Mutating a minibinder against a viral metagenome deaminase

The target is a putative zinc-binding CMP/dCMP deaminase from a viral metagenome.

Target sequence: MNEAKDRSSIIPKGVIDISEGNKEIAVRLALQARKNAILIRNNHTRVGACVYTRNGCFYTGFNIQNYCHKSYHAEETAILNYLLSCTSPIDNIIGIVISFSDNDIKRLTFMCGHCRQIVWDHTRNPDLLVTEVDLEGNIIKEIKLKELYPYPYPRD

Starting binder sequence: GEEEEEEAELFLEQLFEFLKAGVKNLKKLFKKAKSTSSPATKKRLLKHLALIAKAYIEVVSEKIEKFLEEMEEEEEEQ

Backbone model:
């Protein structure tokens, strides 16, 4: 059972919840990671991501574009970074932060369906917090994975 | 009053716990970087470590600033 959200609802004003602190760290790391995006030709969209755990581990990612029409999104590269770096199953991913470089507020949506499945596959945490931030780190949208992607494959 | 004192103490206790967790994780990354023989991989790990440390400093500084502002507001209200 994930207790991090229950504890945050009880915490008094001005108090640091470790999970909220880790999210704030992840925001800054995602913003920094987006600067490393690998773009081709006239594409200017830079996206950064950072997955974080309850215990304060951080795994960044950024989008990688290729002429072969196979691109890697920031979310998926962050998950790959986690999988390639993690040697112990003890610490669970509790959230992912996604930052945009382009201001397309008419199209601001959470992860694409592809990335929703990848994140589900490798976190299996319905309460995982998906946080989208602007270039200054302000939270634009925030939602639980189970609400964003209620019918994953496989379901159980 | 006593409520404000308890909130300040809780803030500082949780600030110290947050910093303690951060230092613990930074030490783990540093140990990993020191044991890494690939120069490129080592440089990447050290940069990642530095970015996390910088982020901790910025987040903690902002929370301390807000805490101090709230204390000043309470003094002005009294």
């Amino acid at each position: 059972m994930n207790e991090a959200k229950d504890r945050s609802s009880i915490i008094p004003k001005g108090v640091i919840d470790i999970s909220e602190g880790n999210k704030e760290i992840a925001v800054r790391l995602a913003l920094q990671a987006r600067k490393n995006a690998i773009l081709i030709r006239n594409n200017h969209t830079r996206v950064g991501a950072c997955v974080y755990t309850r215990n304060g581990c951080f795994y960044t990612g950024f989008n990688i574009q290729n002429y072969c029409h196979k691109s890697y999104h920031a979310e998926e590269t962050a998950i790959l970074n986690y999988l390639l770096s993690c040697t112990s199953p003890i610490d669970n991913i509790i959230g992912i932060v996604i930052s945009f470089s382009d201001n397309d507020i008419k199209r601001l949506t959470f992860m694409c369906g592809h990335c929703r499945q990848i994140v589900w596959d490798h976190t299996r945490n319905p309460d995982l917090l998906v946080t989208e931030v602007d270039l200054e780190g302000n939270i634009i949208k925030e939602i639980k994975l189970k609400e964003l992607y209620p019918y994953p494959y496989p379901r159980d | 009053g006593e409520e404000e004192e308890e909130e300040a103490e809780l803030f500082l206790e949780q600030l110290f716990e947050f910093l303690k967790a951060g230092v613990k994780n930074l030490k783990k990354l540093f140990k990993k970087a020191k044991s890494t023989s690939s120069p490129a991989t080592k440089k990447r790990l050290l940069k990642h470590l530095a970015l996390i440390a910088k982020a901790y400093i910025e987040v903690v500084s902002e929370k301390i600033e807000k805490f101090l502002e709230e204390m000043e507001e309470e003094e002005e209200e009294q």

All structures and outcomes here are computed predictions, and none is an experimental measurement.

1. Does L51Q+Y56V+E58D+V59N in the binder help or hurt binding? Prediction: It hurts badly, so the starting design remains the baseline. Before mutation, these second-helix residues all meet the target: L51 at Q32, Y56 at I25, E58 in a salt bridge with R28, and V59 across E24, I25 and R28. The variant cannot be placed reliably. Lost hydrophobic surface and a shorter acidic side chain are plausible causes.

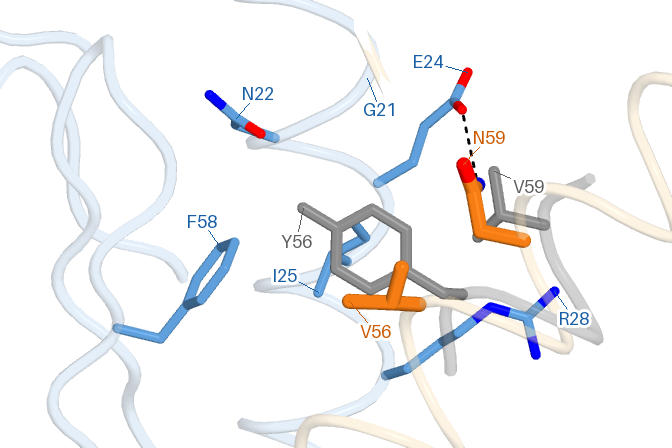
V59N and Y56V near target E24, I25 and R28, with old side chains gray, new ones orange and target residues blue. Dashes in these pictures mark polar contacts in a single prediction; the text follows the consensus of the predictions, so the two can differ.

2. Does the Q14S variant outperform the baseline at binding? Prediction: Yes, and it becomes the baseline. In the binder's first helix, Q14 rests against target V15. Serine keeps that contact, adds target I16 and hydrogen-bonds to its backbone. A short side chain with a hydroxyl seems well suited to this target loop.

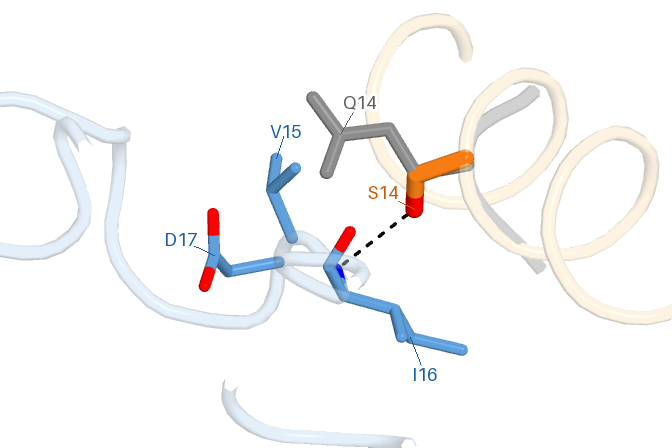
Q14S beside target V15, I16 and D17.

3. Does S14A improve binding to the target? Prediction: No, it makes binding worse, and S14 stays. Alanine still touches target I16, but the backbone hydrogen bond and the V15 contact disappear, and the binder shifts. Since the mutation removes only the hydroxyl, that group probably helps anchor the first helix.

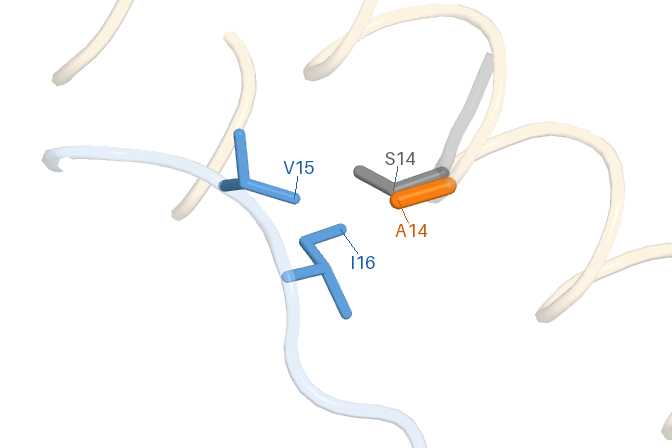
S14A beside target V15 and I16.

4. In which direction does Y56F push binding? Prediction: Nowhere much, so the mutation is not adopted. Either ring lies against target I25, suggesting that the tyrosine hydroxyl is dispensable. Elsewhere, binder K32 gains a hydrogen bond to the backbone of target S85, while binder N25 loses its bond to target G56 and binder A55 leaves target I25.

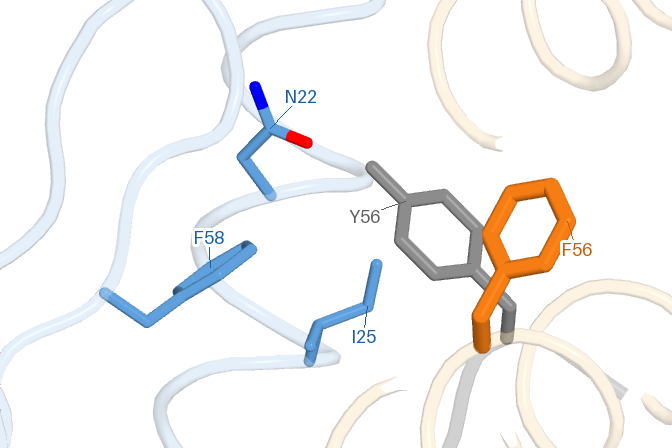
Y56F with target N22, I25 and F58.

5. What is A21L+N25S+S37G+Y56F likely to do to binding? Prediction: Likely enhance it, and all four mutations enter the baseline. Binder L21 reaches target I18, where alanine has no lasting contact. Binder S25 sits against target G56 and hydrogen-bonds to its backbone, whereas asparagine bonds to both N55 and G56. Loop position 37 stays off the interface, and binder F56 still meets target I25. Binder K32 gains the bond to target S85, and F18 loses touch with target I25. The added hydrophobic contact may contribute, but this round cannot credit any single mutation.

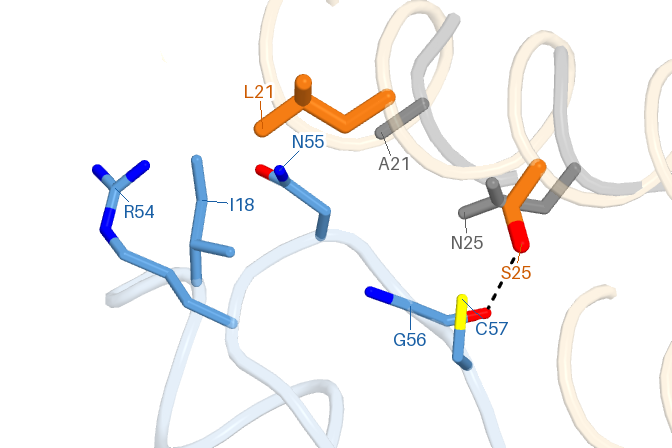
N25S and A21L with target I18, R54, N55 and G56.

6. How does S25L change affinity for the target? Prediction: Probably lowers it, so S25 stays. Leucine leans on target N55 and G56, but its side chain cannot make serine's hydrogen bond to the G56 backbone. This stretch of target backbone appears to prefer a polar partner.

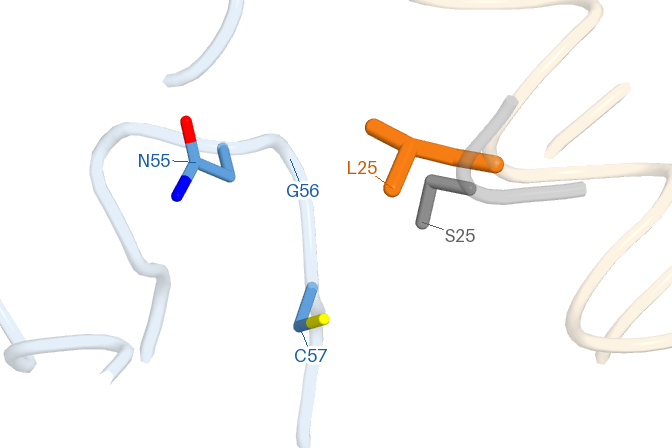
S25L beside target N55, G56 and C57.

7. Does A55M help or hurt binding? Prediction: It hurts, and the baseline holds. Methionine contacts target R28 and L29 just as alanine does, while binder L51 gains target L29 and binder E70 gains target K13. These contacts do not explain the decline. One possibility is that a longer side chain fits poorly where the binder's second helix lies against the target helix.

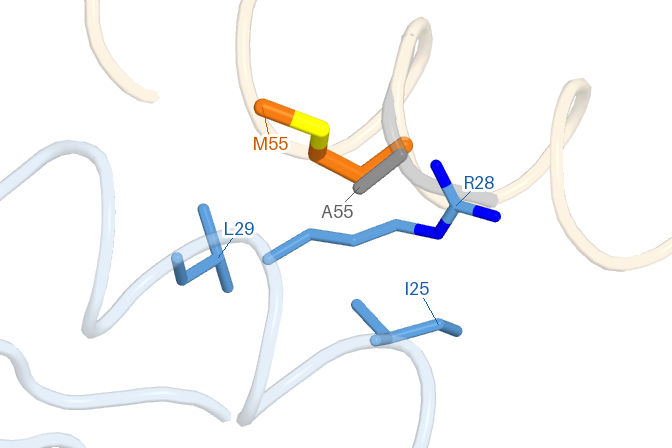
A55M with target I25, R28 and L29.

8. Does the E3F+E17I+K32M+A55M variant outperform the baseline at binding? Prediction: No, it underperforms and is dropped. Binder position 3 remains off the interface, I17 firms up a marginal contact with target I18, and M32 gives up the hydrogen bond to target S85. Binder M55 reaches target Q32 as well as R28 and L29. Since A55M is unfavorable alone, it is the leading suspect.

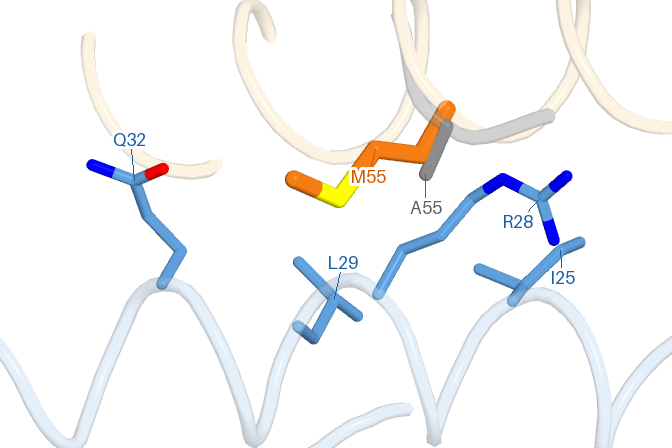
A55M with target I25, R28, L29 and Q32.

9. Does K63R improve binding to the target? Prediction: No, it is roughly neutral, and K63 stays. Arginine preserves this second-helix position's contact with target I16 and salt bridge with E24, and adds a hydrogen bond to the target V15 backbone. The shared positive charge may be what matters, with the extra bond adding little.

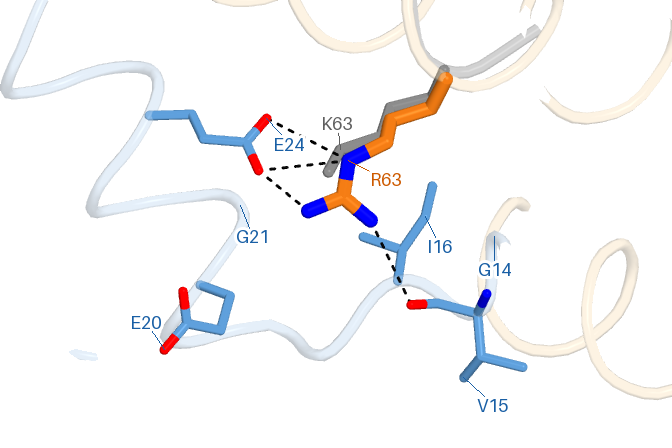
K63R with target V15, I16 and E24.

10. In which direction does L21F+K32L+I52M+F56V push binding? Prediction: Sharply downward, and nothing is kept. Binder F21 extends from target I18 to R54 and N55, while L32 loses the bond to target S85. Binder M52 holds target F58 but loses L29, and V56 offers target I25 a much smaller side chain. Poorer packing along the target helix is a reasonable inference, though the four effects cannot be separated.

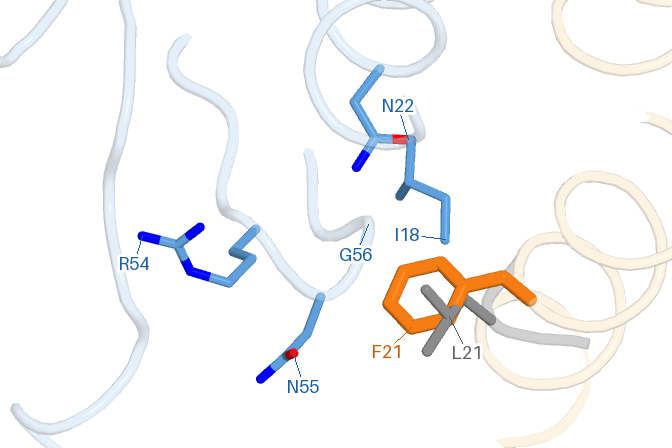
L21F with target I18, R54 and N55.

11. What is L21N likely to do to binding? Prediction: Likely nothing, so L21 remains. Asparagine keeps the contact with target I18, adds target N55 and hydrogen-bonds to the R54 backbone. These polar contacts may offset the loss of leucine's hydrophobic surface, or the position may simply matter little.

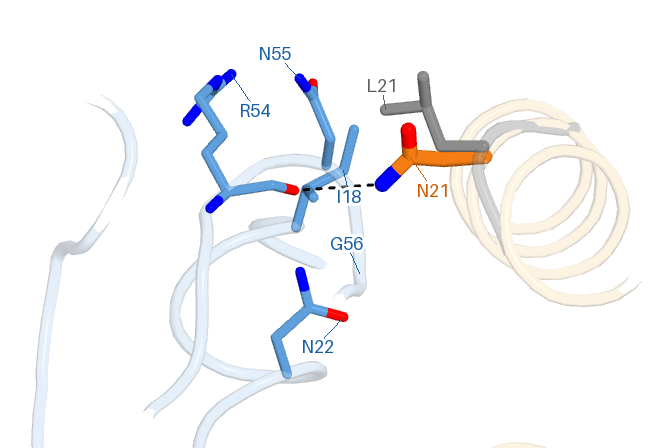
L21N with target I18, R54 and N55.

12. How does L21E change affinity for the target? Prediction: Probably leaves it unchanged, and the baseline stands. Glutamate only grazes target I18, and binder S25 moves its backbone hydrogen bond from target G56 to N55. With leucine, asparagine and glutamate performing alike, close contact between position 21 and target I18 looks optional.

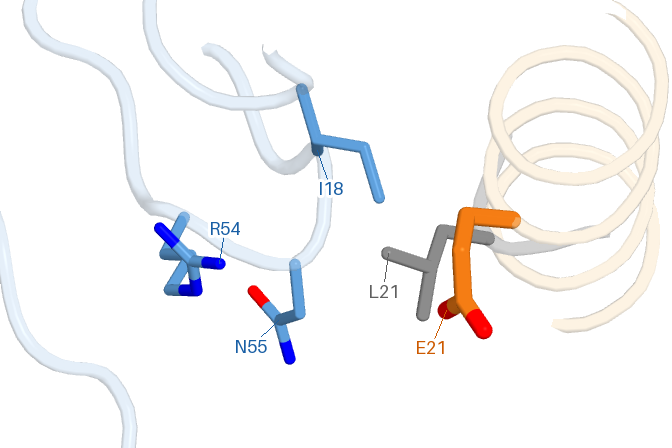
L21E with target I18, R54 and N55.

13. Does E17G+A55R+E58M+E74T help or hurt binding? Prediction: It hurts severely and is discarded. In the baseline, binder E17 skims target I18, A55 sits against target R28 and L29, E58 pairs with target R28, and E74 has no stable partner. No dependable bound arrangement emerges for the variant. Placing arginine beside target R28 while removing an acidic partner could cause crowding and repulsion, and glycine may loosen the first helix.

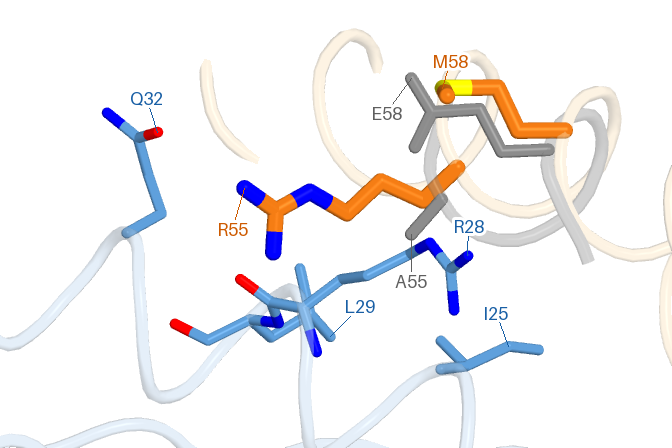
A55R and E58M laid onto the baseline's pose, with target I25, R28, L29 and Q32.

14. Does the E7R+K32E+H48F+E65K variant outperform the baseline at binding? Prediction: No, they perform alike, and the baseline is retained. Binder positions 7 and 65 make no lasting contact either way, and E32 loses the bond to target S85. At binder position 48, a hydrogen bond to the target F58 backbone gives way to ring contacts with F58 and T60. Neither bond seems essential, although gains and losses could be cancelling.

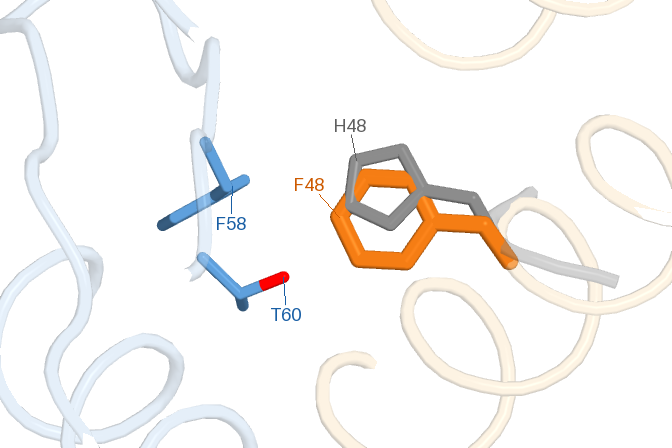
H48F beside target F58 and T60.

15. Does E7R+K32Q+L51D+I52V improve binding to the target? Prediction: No, it is roughly neutral and is not carried forward. Binder R7 comes just within reach of target K13, and position 32 keeps only a faint contact with target S85. Binder D51 merely brushes target L29 and Q32, where leucine rests on Q32. Binder V52 retains both of isoleucine's partners, target L29 and F58, which may be why the set is tolerated.

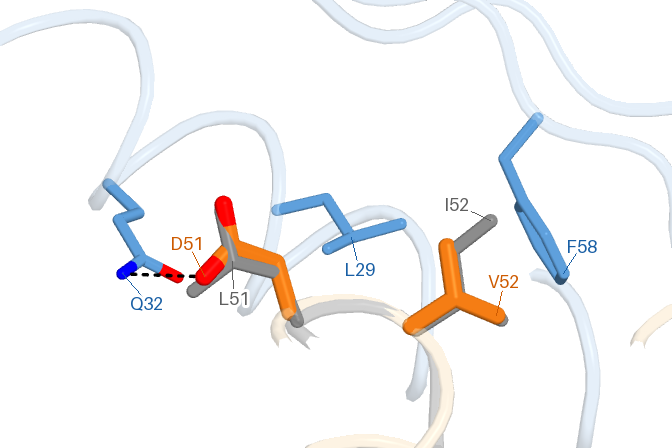
I52V and L51D with target L29, Q32 and F58.

16. In which direction does E3F+S14A+A55N+E74M push binding? Prediction: Steeply downward, leaving the baseline in place. Binder positions 3 and 74 stay out of steady contact. Binder A14 touches target V15 and I16 without the backbone hydrogen bond, and asparagine at binder position 55 keeps target R28 but trades L29 for a hydrogen bond to Q32. S14A is unfavorable alone, and a larger, polar residue at 55 may compound the loss.

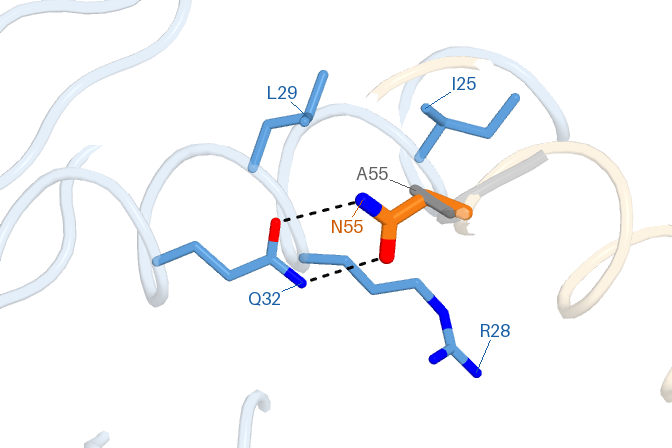
A55N with target I25, R28, L29 and Q32.

17. What is F11W+L51H+A55V+F56W likely to do to binding? Prediction: Likely diminish it greatly, so the set is rejected. Binder W11 and W56 keep the phenylalanines' respective partners, target I16 and I25. Binder H51 adds target L29 and V55 adds target I25, but the unchanged I52 loses target L29. The contacts alone do not account for so large a drop; added bulk may disturb a close fit.

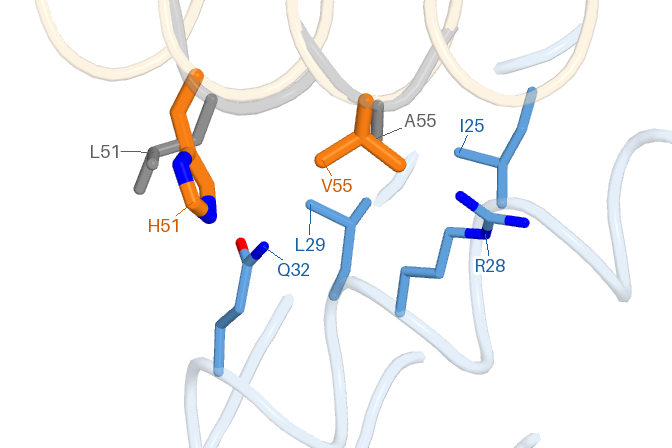
A55V and L51H with target I25, R28, L29 and Q32.

18. How does L15W+L51M+V59H+E62K change affinity for the target? Prediction: Probably lowers it a great deal, and the baseline holds. Binder W15 still meets target I16, and M51 adds target L29. Unlike valine, binder H59 misses target I25 and R28, instead touching G21 and hydrogen-bonding to E24. E62K moves its salt bridge from target R28 to E24 and puts a positive charge near R28, while binder K63 loses its own bridge to E24. Both lost packing and rearranged charges may contribute.

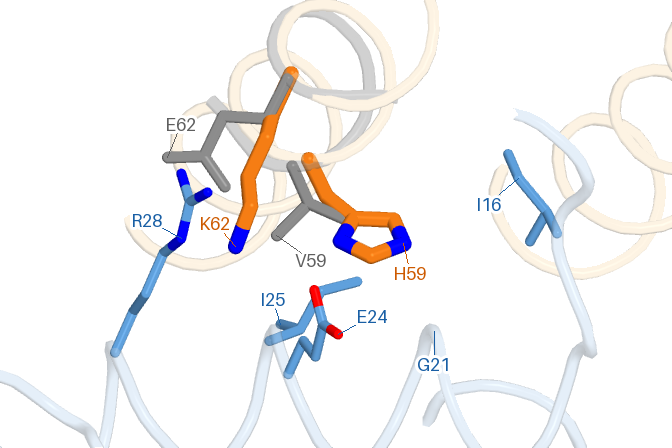
V59H and E62K with target G21, E24, I25 and R28.

19. Does E3S+E17F+F18Q+A55G help or hurt binding? Prediction: It hurts greatly and is not kept. In the baseline, binder E3 is off the interface and E17 is at its edge, but F18 spans target I16, I18 and G21, and A55 meets target R28 and L29. The variant's position on the target is too uncertain to read contacts from. Losing the aromatic ring at 18 and weakening the second helix with glycine are both plausible causes.

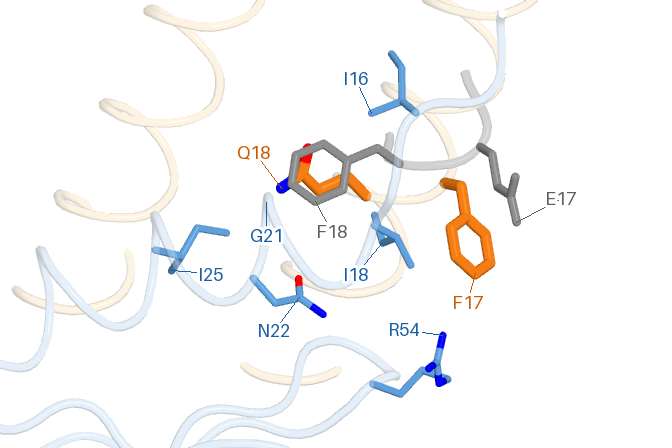
F18Q and E17F with target I16, I18 and G21.

The best design overall is the baseline set in round 5, carrying Q14S+A21L+N25S+S37G+Y56F. It is predicted to bind far better than the starting design, and its interface is modelled with confidence.

Final binder sequence: GEEEEEEAELFLESLFEFLKLGVKSLKKLFKKAKSTGSPATKKRLLKHLALIAKAFIEVVSEKIEKFLEEMEEEEEEQ

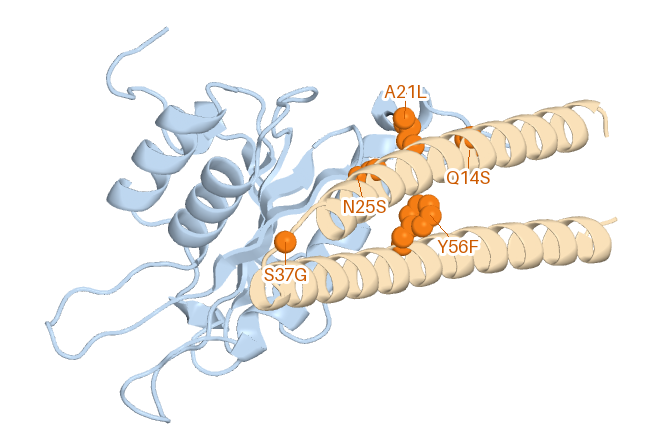
The final complex, with the target pale blue, the binder pale orange and side chains that differ from the start as orange spheres.

On the binder's first helix, the predictions favor hydrophobic side chains along the target's P12 to I18 stretch, supplied by L10, F11, L15 and F18, although none is tested alone. They also favor small polar residues that reach the target backbone: binder S14 for target I16, and binder S25 for target G56. Single mutations support both, as alanine at 14 and leucine at 25 each weaken predicted binding.

On the second helix, the predictions favor a close fit against target I25, R28, L29 and F58. The better designs have isoleucine or valine at binder position 52, alanine at 55, phenylalanine or tyrosine at 56, and valine at 59. Around this patch, binder E58 and E62 pair with target R28, and lysine or arginine at 63 pairs with target E24. The evidence for 52, 58, 59 and 62 comes only from combined mutations. Binder position 21 is permissive, and 32, 48 and 51 tolerate change in some combinations.

The predictions argue against replacing binder A55, since every variant that does so fares worse, though only methionine is tested alone. More tentatively, they disfavor polar residues at binder positions 18 and 59, valine at 56, and removing the acidic partners of target R28. Extra contacts alone are a poor guide: the modelled interface favors side chains that fit the available space and preserve the hydrogen bonds from positions 14 and 25.